Reshaping a minibinder for a STAS/SEC14 domain protein

The target is a STAS/SEC14 domain-containing protein from Gammaproteobacteria.

Target sequence: MSYKIKLIEELWQVHVIYHGIVTLEQRIQAVEDIVLDYADKLAPLKILVNVCDLQMILTLGEQRSFGEFLANHPRLSNAKVAVVHEPDYNPNLFIDTCAFNNGYRLAEFNRIKAAELWLSEP

Starting binder sequence: MSREELQQILNLLARVARENPELFEIFLAIVDKYGDDHEAFIAYVKKSYPKTPEEAEKFLREFREELERQ

In silico complex, binder last:
């Protein structure tokens, strides 16, 4: 699998980890899997997205499309999202920017612990 | 130009655009023009090759000016 999703019950957070090459369709499916499994149980959704091992291959158009998909998703309107990337490089930056500028509640971190703490804040 | 170099330039442009709604609109216009034509974008980037936030802002504003000449 190009991604893994896990509920961290102690934190009331969903963690998704991307590995290697991930297509646009797989990115969308990961979001829909989170919504299907957790959106009714968790209010609001608190999601950690780990892109440290992600190889970005999406075109600019695909990255914009995915950012807009996130921001316009009806089940994610109240979600709080933390993106975790390596210190020197955020492969998700343009996606994050498109989502953020469309009102998506998102922040970026270079350490998992910092992201977990931020997501735990009200 | 390597894939890594291109992505770092894109990151710089996106970071500058995030802070300024006018520049964000310009960046979206770049995506509209080059979103599916990476070779054309690479050729355009090579003319300026922005490396700093100030150069990235200039790159975006020059793109808008060039569009207006059409």
């Amino acid at each position: 699998m190009s991604y893994k999703i896990k509920l961290i019950e102690e934190l009331w957070q969903v963690h998704v980890i991307y590995h290697g090459i991930v297509t646009l369709e797989q990115r969308i499916q990961a979001v829909e899997d989170i919504v299907l499994d957790y959106a009714d149980k968790l209010a609001p959704l608190k999601i950690l997205v780990n892109v440290c091992d992600l190889q970005m291959i999406l075109t600019l158009g695909e990255q914009r499309s995915f950012g807009e998909f996130l921001a316009n998703h009806p089940r994610l309107s109240n979600a709080k999202v933390a993106v975790v990337h390596e210190p020197d490089y955020n492969p998700n930056l343009f996606i994050d920017t498109c989502a953020f500028n469309n009102g998506y509640r998102l922040a970026e971190f270079n350490r998992i612990k910092a992201a977990e703490l931020w997501l735990s804040e009200p | 130009m390597s894939r890594e170099e291109l992505q770092q330039i894109l990151n710089l442009l996106a970071r500058v655009a995030r802070e300024n709604p006018e520049l964000f609109e310009i960046f979206l216009a770049i995506v509209d023009k080059y979103g599916d034509d990476h070779e054309a974008f690479i050729a355009y980037v090579k003319k300026s090759y922005p490396k700093t936030p100030e150069e990235a802002e200039k790159f975006l504003r020059e793109f808008r000016e060039e569009l207006e000449r059409q």

Every structure here is a computer model, and every effect on binding is predicted from those models rather than measured.

The first mutant swaps V to S at binder position 31, in helix 2, where the valine rests against the target's L60, R64 and F94. It is a poorer predicted binder. The model cannot place it on the target with confidence, so there are no reliable contacts to read, though a small polar serine is probably a weak substitute beside leucine and phenylalanine.

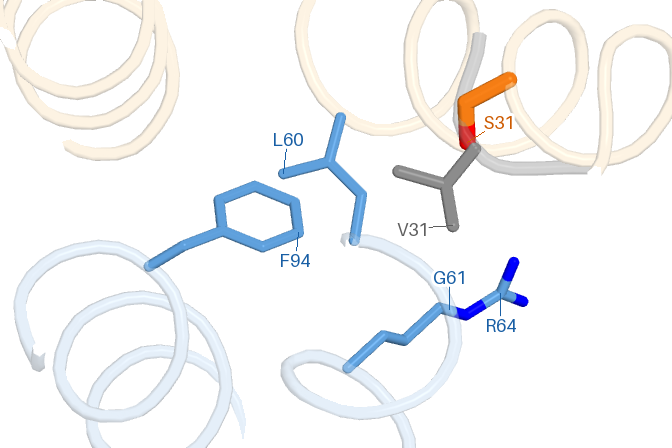
V to S at position 31 near target L60, G61, R64 and F94, with the old side chain gray, the new one orange and target residues blue, as in all the close-ups. In every panel, a dashed line is a polar contact in that particular model; the text follows the consensus of the predictions, so the two can differ.

Next is R to K at position 3, in helix 1, where the arginine only grazes the target's M56 and I57. Predicted binding is essentially unchanged, and the starting design remains the parent sequence. The lysine finds no lasting contact, but there was apparently little to lose.

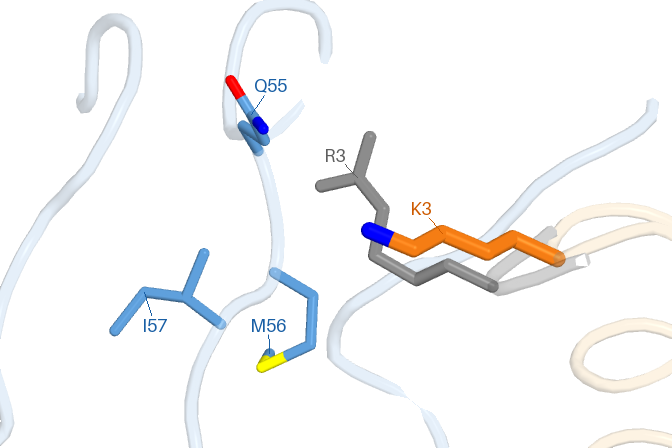
R to K at position 3, with target Q55, M56 and I57.

Two swaps come together: R to Y at position 18 and D to Q at position 32. R18, in a loop, hydrogen-bonds to the target's T97, lies against T97 and F100, and forms a salt bridge with E108. D32, in helix 2, pairs with the target's R64. The predicted effect is negative. The pose is too uncertain to interpret. Removing both charged partners may be the cost, but the swaps cannot be judged separately.

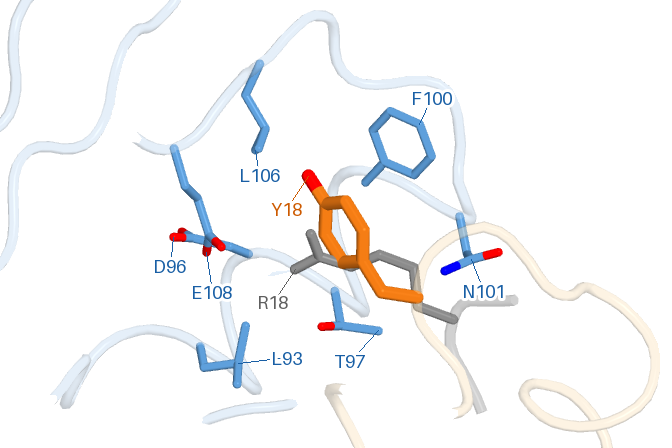
R to Y at position 18, with target L93, D96, T97, F100, N101, L106 and E108.

Another mutant combines E to R at position 4 with L to N at position 28. E4, in helix 1, has no stable contact, while L28, in helix 2, leans on the target's R64. This is a much better predicted binder, and it becomes the parent sequence. R4 lies against the target's Y89, and N28 makes two hydrogen bonds to R64, one involving backbone. Elsewhere, the binder's Q7 bonds to target Q63, its H38 bonds to the backbone of L60, and its L10 reaches F94, although its F24 leaves T97. An amide plausibly suits arginine's polar tip better than leucine does, but either swap could be behind the gain.

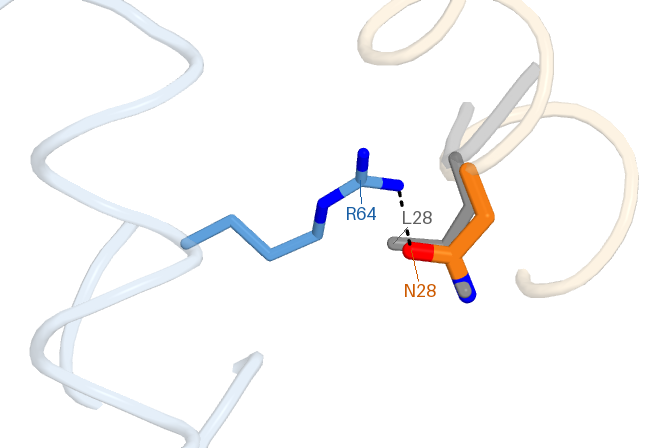
L to N at position 28, with target R64.

Now R goes to E at position 18, and V to L at position 31. The arginine touches the target's T97, F100 and E108, and the valine its L60, R64 and F94. The predicted effect is strongly negative. L31 keeps the same neighbors, while E18 retains only the hydrogen bond to T97. The binder's R15 takes over the salt bridge to E108, but its N28 and H38 each lose a hydrogen bond. Charge repulsion from E108, crowding by the larger leucine, or both could be responsible.

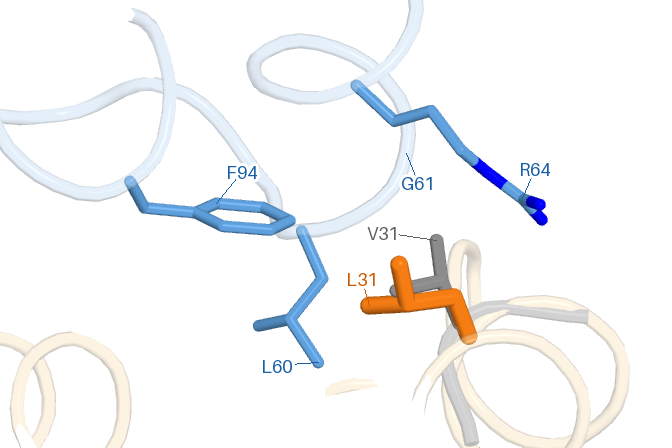
V to L at position 31, with target L60, G61, R64 and F94.

At position 24, in helix 2, the swap is F to L. The phenylalanine sits against the target's N101. The result is a far poorer predicted binder. Leucine makes no consistent contact, the binder's R18 shifts from target F100 toward L93, and its N28 and H38 each give up a hydrogen bond. Being hydrophobic is apparently not enough here.

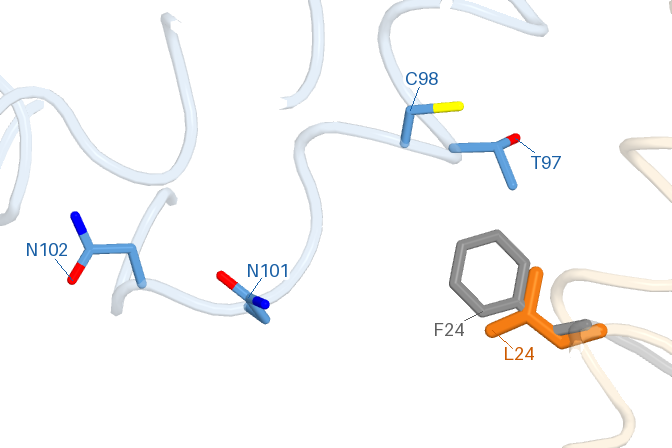
F to L at position 24, with target T97, C98, N101 and N102.

The same position goes from F to H, again replacing the ring beside the target's N101. Here the predicted effect is strongly negative. Histidine touches N101 and even hydrogen-bonds to it, while the binder's H38 loses its bond to L60. The local contacts do not explain so large a drop. Together with the leucine result, it suggests a need for a ring that is both large and nonpolar.

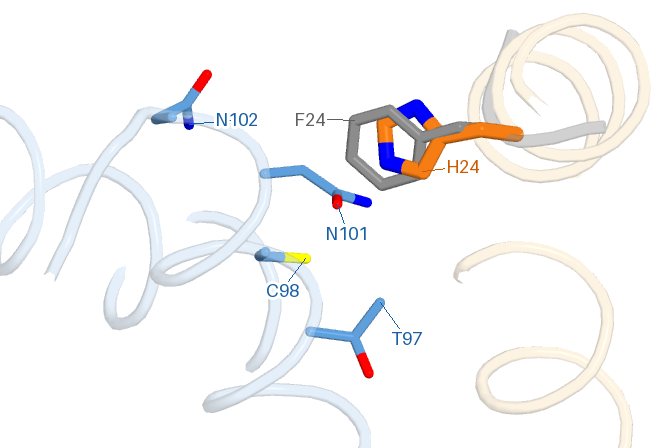
F to H at position 24, with target T97, C98, N101 and N102.

Back in helix 1, Q becomes W at position 7. The glutamine nestles against the target's M56 and Y89 and hydrogen-bonds to Q63. This mutant is a much poorer predicted binder. Tryptophan touches all three residues but lacks the hydrogen bond. The binder's A14 and F24 pick up contacts, while its L10 parts from target F94. The bulky ring may shift the helix as well as removing a polar link.

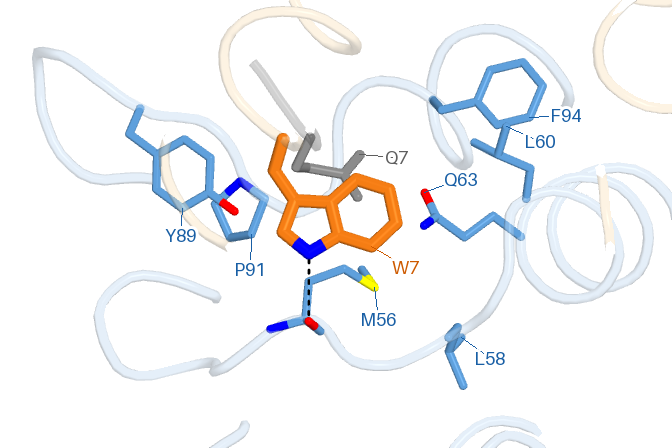
Q to W at position 7, with target M56, L58, L60, Q63, Y89, P91 and F94.

The following mutant pairs Q to E at position 8 with V to S at position 31. Q8, in helix 1, touches the target's Y89 and bonds to the backbone of D88, while V31 meets L60, R64 and F94. The predicted effect is large and negative. E8 keeps Y89 but loses the backbone bond. S31 hydrogen-bonds to R64 yet reaches neither L60 nor F94. Since serine also hurt on its own in the starting design, lost hydrophobic contact is a likely contributor, though E8 may add to the damage.

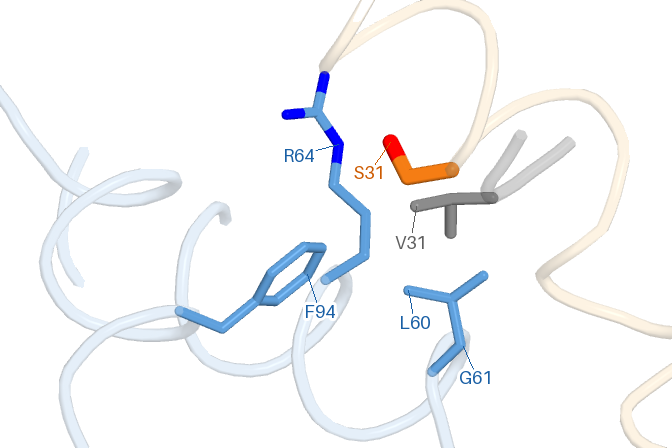
V to S at position 31, with target L60, G61, R64 and F94.

Then come L to M at position 10 and F to P at position 24. L10, in helix 1, lies against the target's L60 and F94, and F24 against its N101. Together they give a far poorer predicted binder. Methionine keeps both partners, but proline has no persistent contact, and the binder's V31 loses target F94. Proline removes the ring and tends to distort helices, making it the likelier cause, although the methionine is never tested alone.

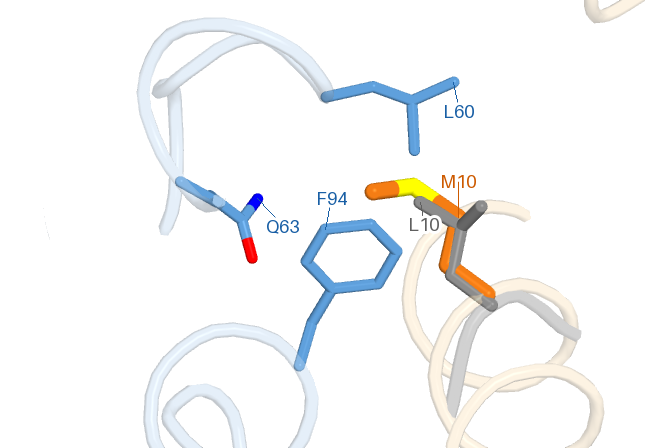
L to M at position 10, with target L60, Q63 and F94.

Swapping D to H at position 32 replaces the salt-bridge partner of the target's R64. The predicted effect is sharply negative. Histidine only brushes R64, and the binder's nearby N28 loses both hydrogen bonds to it. The ring seems to upset the whole polar arrangement around this arginine.

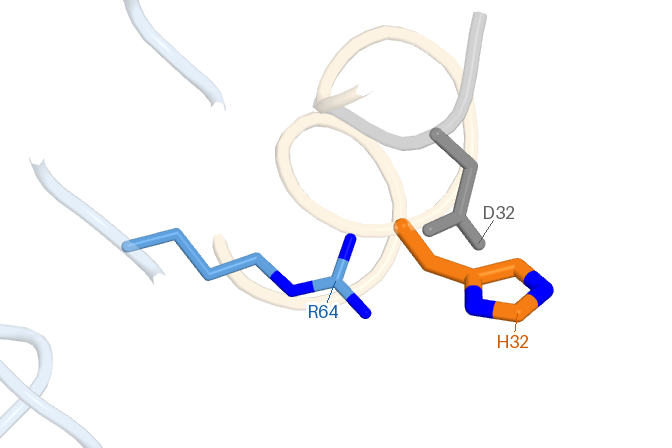
D to H at position 32, with target R64.

One mutant carries R to M at position 4 and G to N at position 35. R4 rests on the target's Y89, and G35, in a loop, uses its backbone to hydrogen-bond with T59, L60 and G61. Predicted binding stays about level, and the parent sequence is kept. M4 still covers Y89, and N35 retains only the G61 bond, while the binder's N11 gains one to the backbone of target F94. A long side chain may be enough at position 4, charged or not, unless the two swaps offset each other.

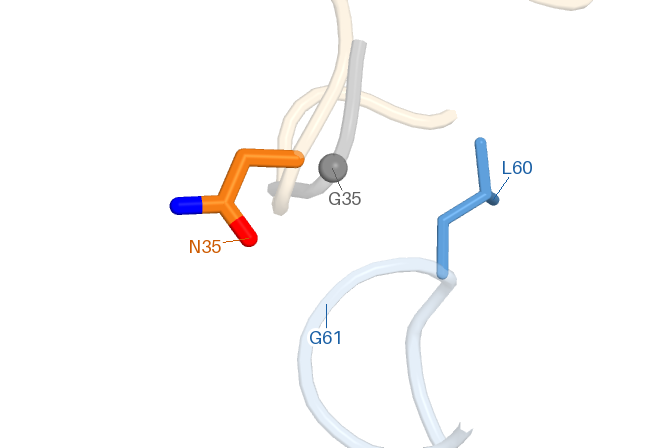
G to N at position 35, with target L60 and G61.

Position 32 is changed from D to N, again removing the charge that pairs with the target's R64. The predicted effect is neutral, so aspartate stays. Asparagine hydrogen-bonds to R64 in place of the salt bridge. Set beside histidine, this suggests that a compact hydrogen-bond acceptor matters more than the charge.

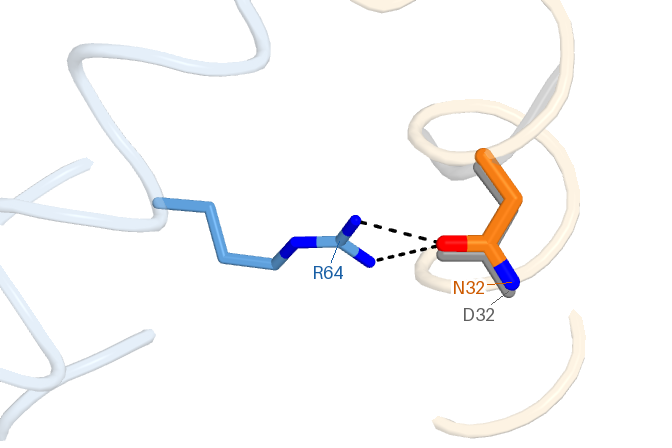
D to N at position 32, with target R64.

In the loop after helix 1, E becomes G at position 19, where the glutamate has no regular contact with the target. The predicted effect is positive, and this mutant becomes the parent sequence. The backbone of G19 hydrogen-bonds to the target's N101. Glycine can adopt backbone angles that other residues resist, which probably lets the loop turn toward that partner.

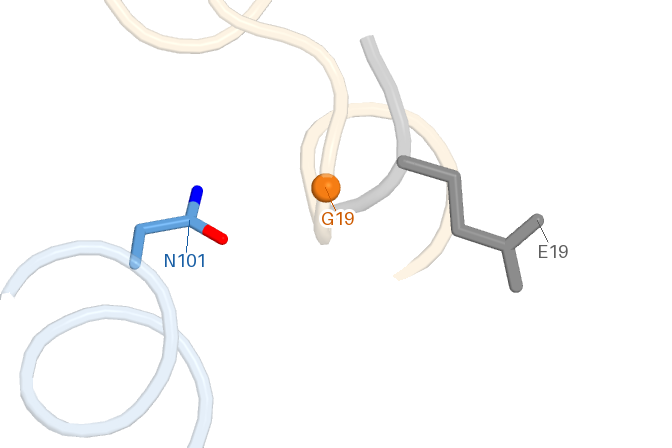
E to G at position 19, with target N101.

In helix 2, F goes to P at position 27, whose ring meets the target's F94. A much poorer predicted binder results. Proline still touches F94, but the binder's A17 loses a backbone bond to target N101, and its R18 lets go of T97. A proline in mid-helix may distort the fold enough to displace the neighboring loop.

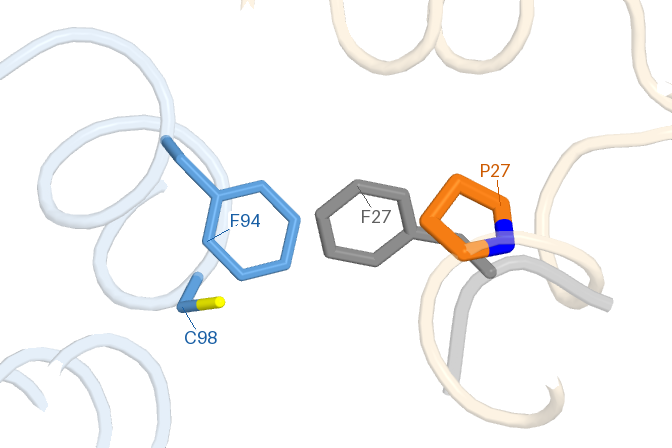
F to P at position 27, with target F94 and C98.

In helix 3, F becomes I at position 41, which contacts the target's L60. The predicted effect is negligible, and the swap is not carried forward. Isoleucine also reaches L60, with some reshuffling of contacts elsewhere, so this spot does not seem to need an aromatic ring.

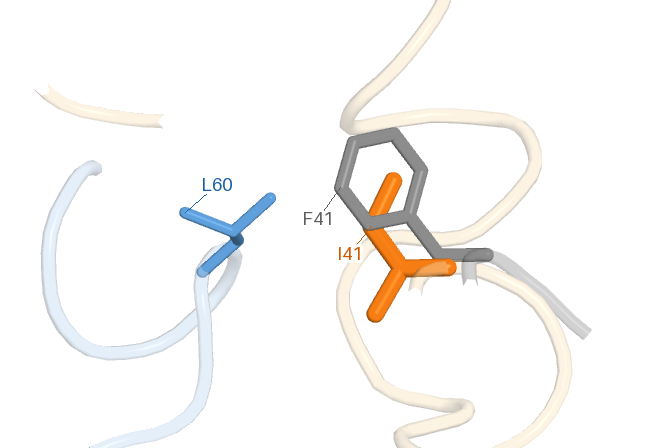
F to I at position 41, with target L60.

The best design overall carries E to R at position 4, E to G at position 19 and L to N at position 28. It is a far better predicted binder than the start, with a confidently modelled interface in which R4 also forms a salt bridge to the target's E86.

Final binder sequence: MSRRELQQILNLLARVARGNPELFEIFNAIVDKYGDDHEAFIAYVKKSYPKTPEEAEKFLREFREELERQ

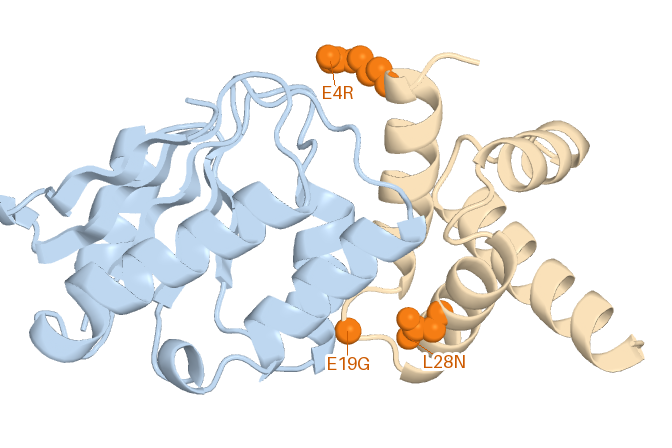
The whole final complex, with the target pale blue, the binder pale orange and side chains that differ from the start shown as orange spheres.

For this target, the predictions favor hydrophobic cover over L60 and F94, supplied by the binder's L10, F27, V31 and either F or I at position 41. Around the target's R64, they favor compact hydrogen-bond acceptors: N at binder position 28, and D or N at 32. Near the target's N101, they favor phenylalanine at binder position 24 and glycine at 19. The binder's Q7 suits target Q63, and a long side chain at 4 appears to suit Y89. Its R18, spanning T97, F100 and E108, looks worth keeping, although it was only changed alongside other swaps.

The predictions disfavor serine at binder position 31, tryptophan at 7, histidine at 32, leucine or histidine at 24, and proline within helix 2. In these models, a new hydrogen bond does not reliably make up for a side chain that fits less well.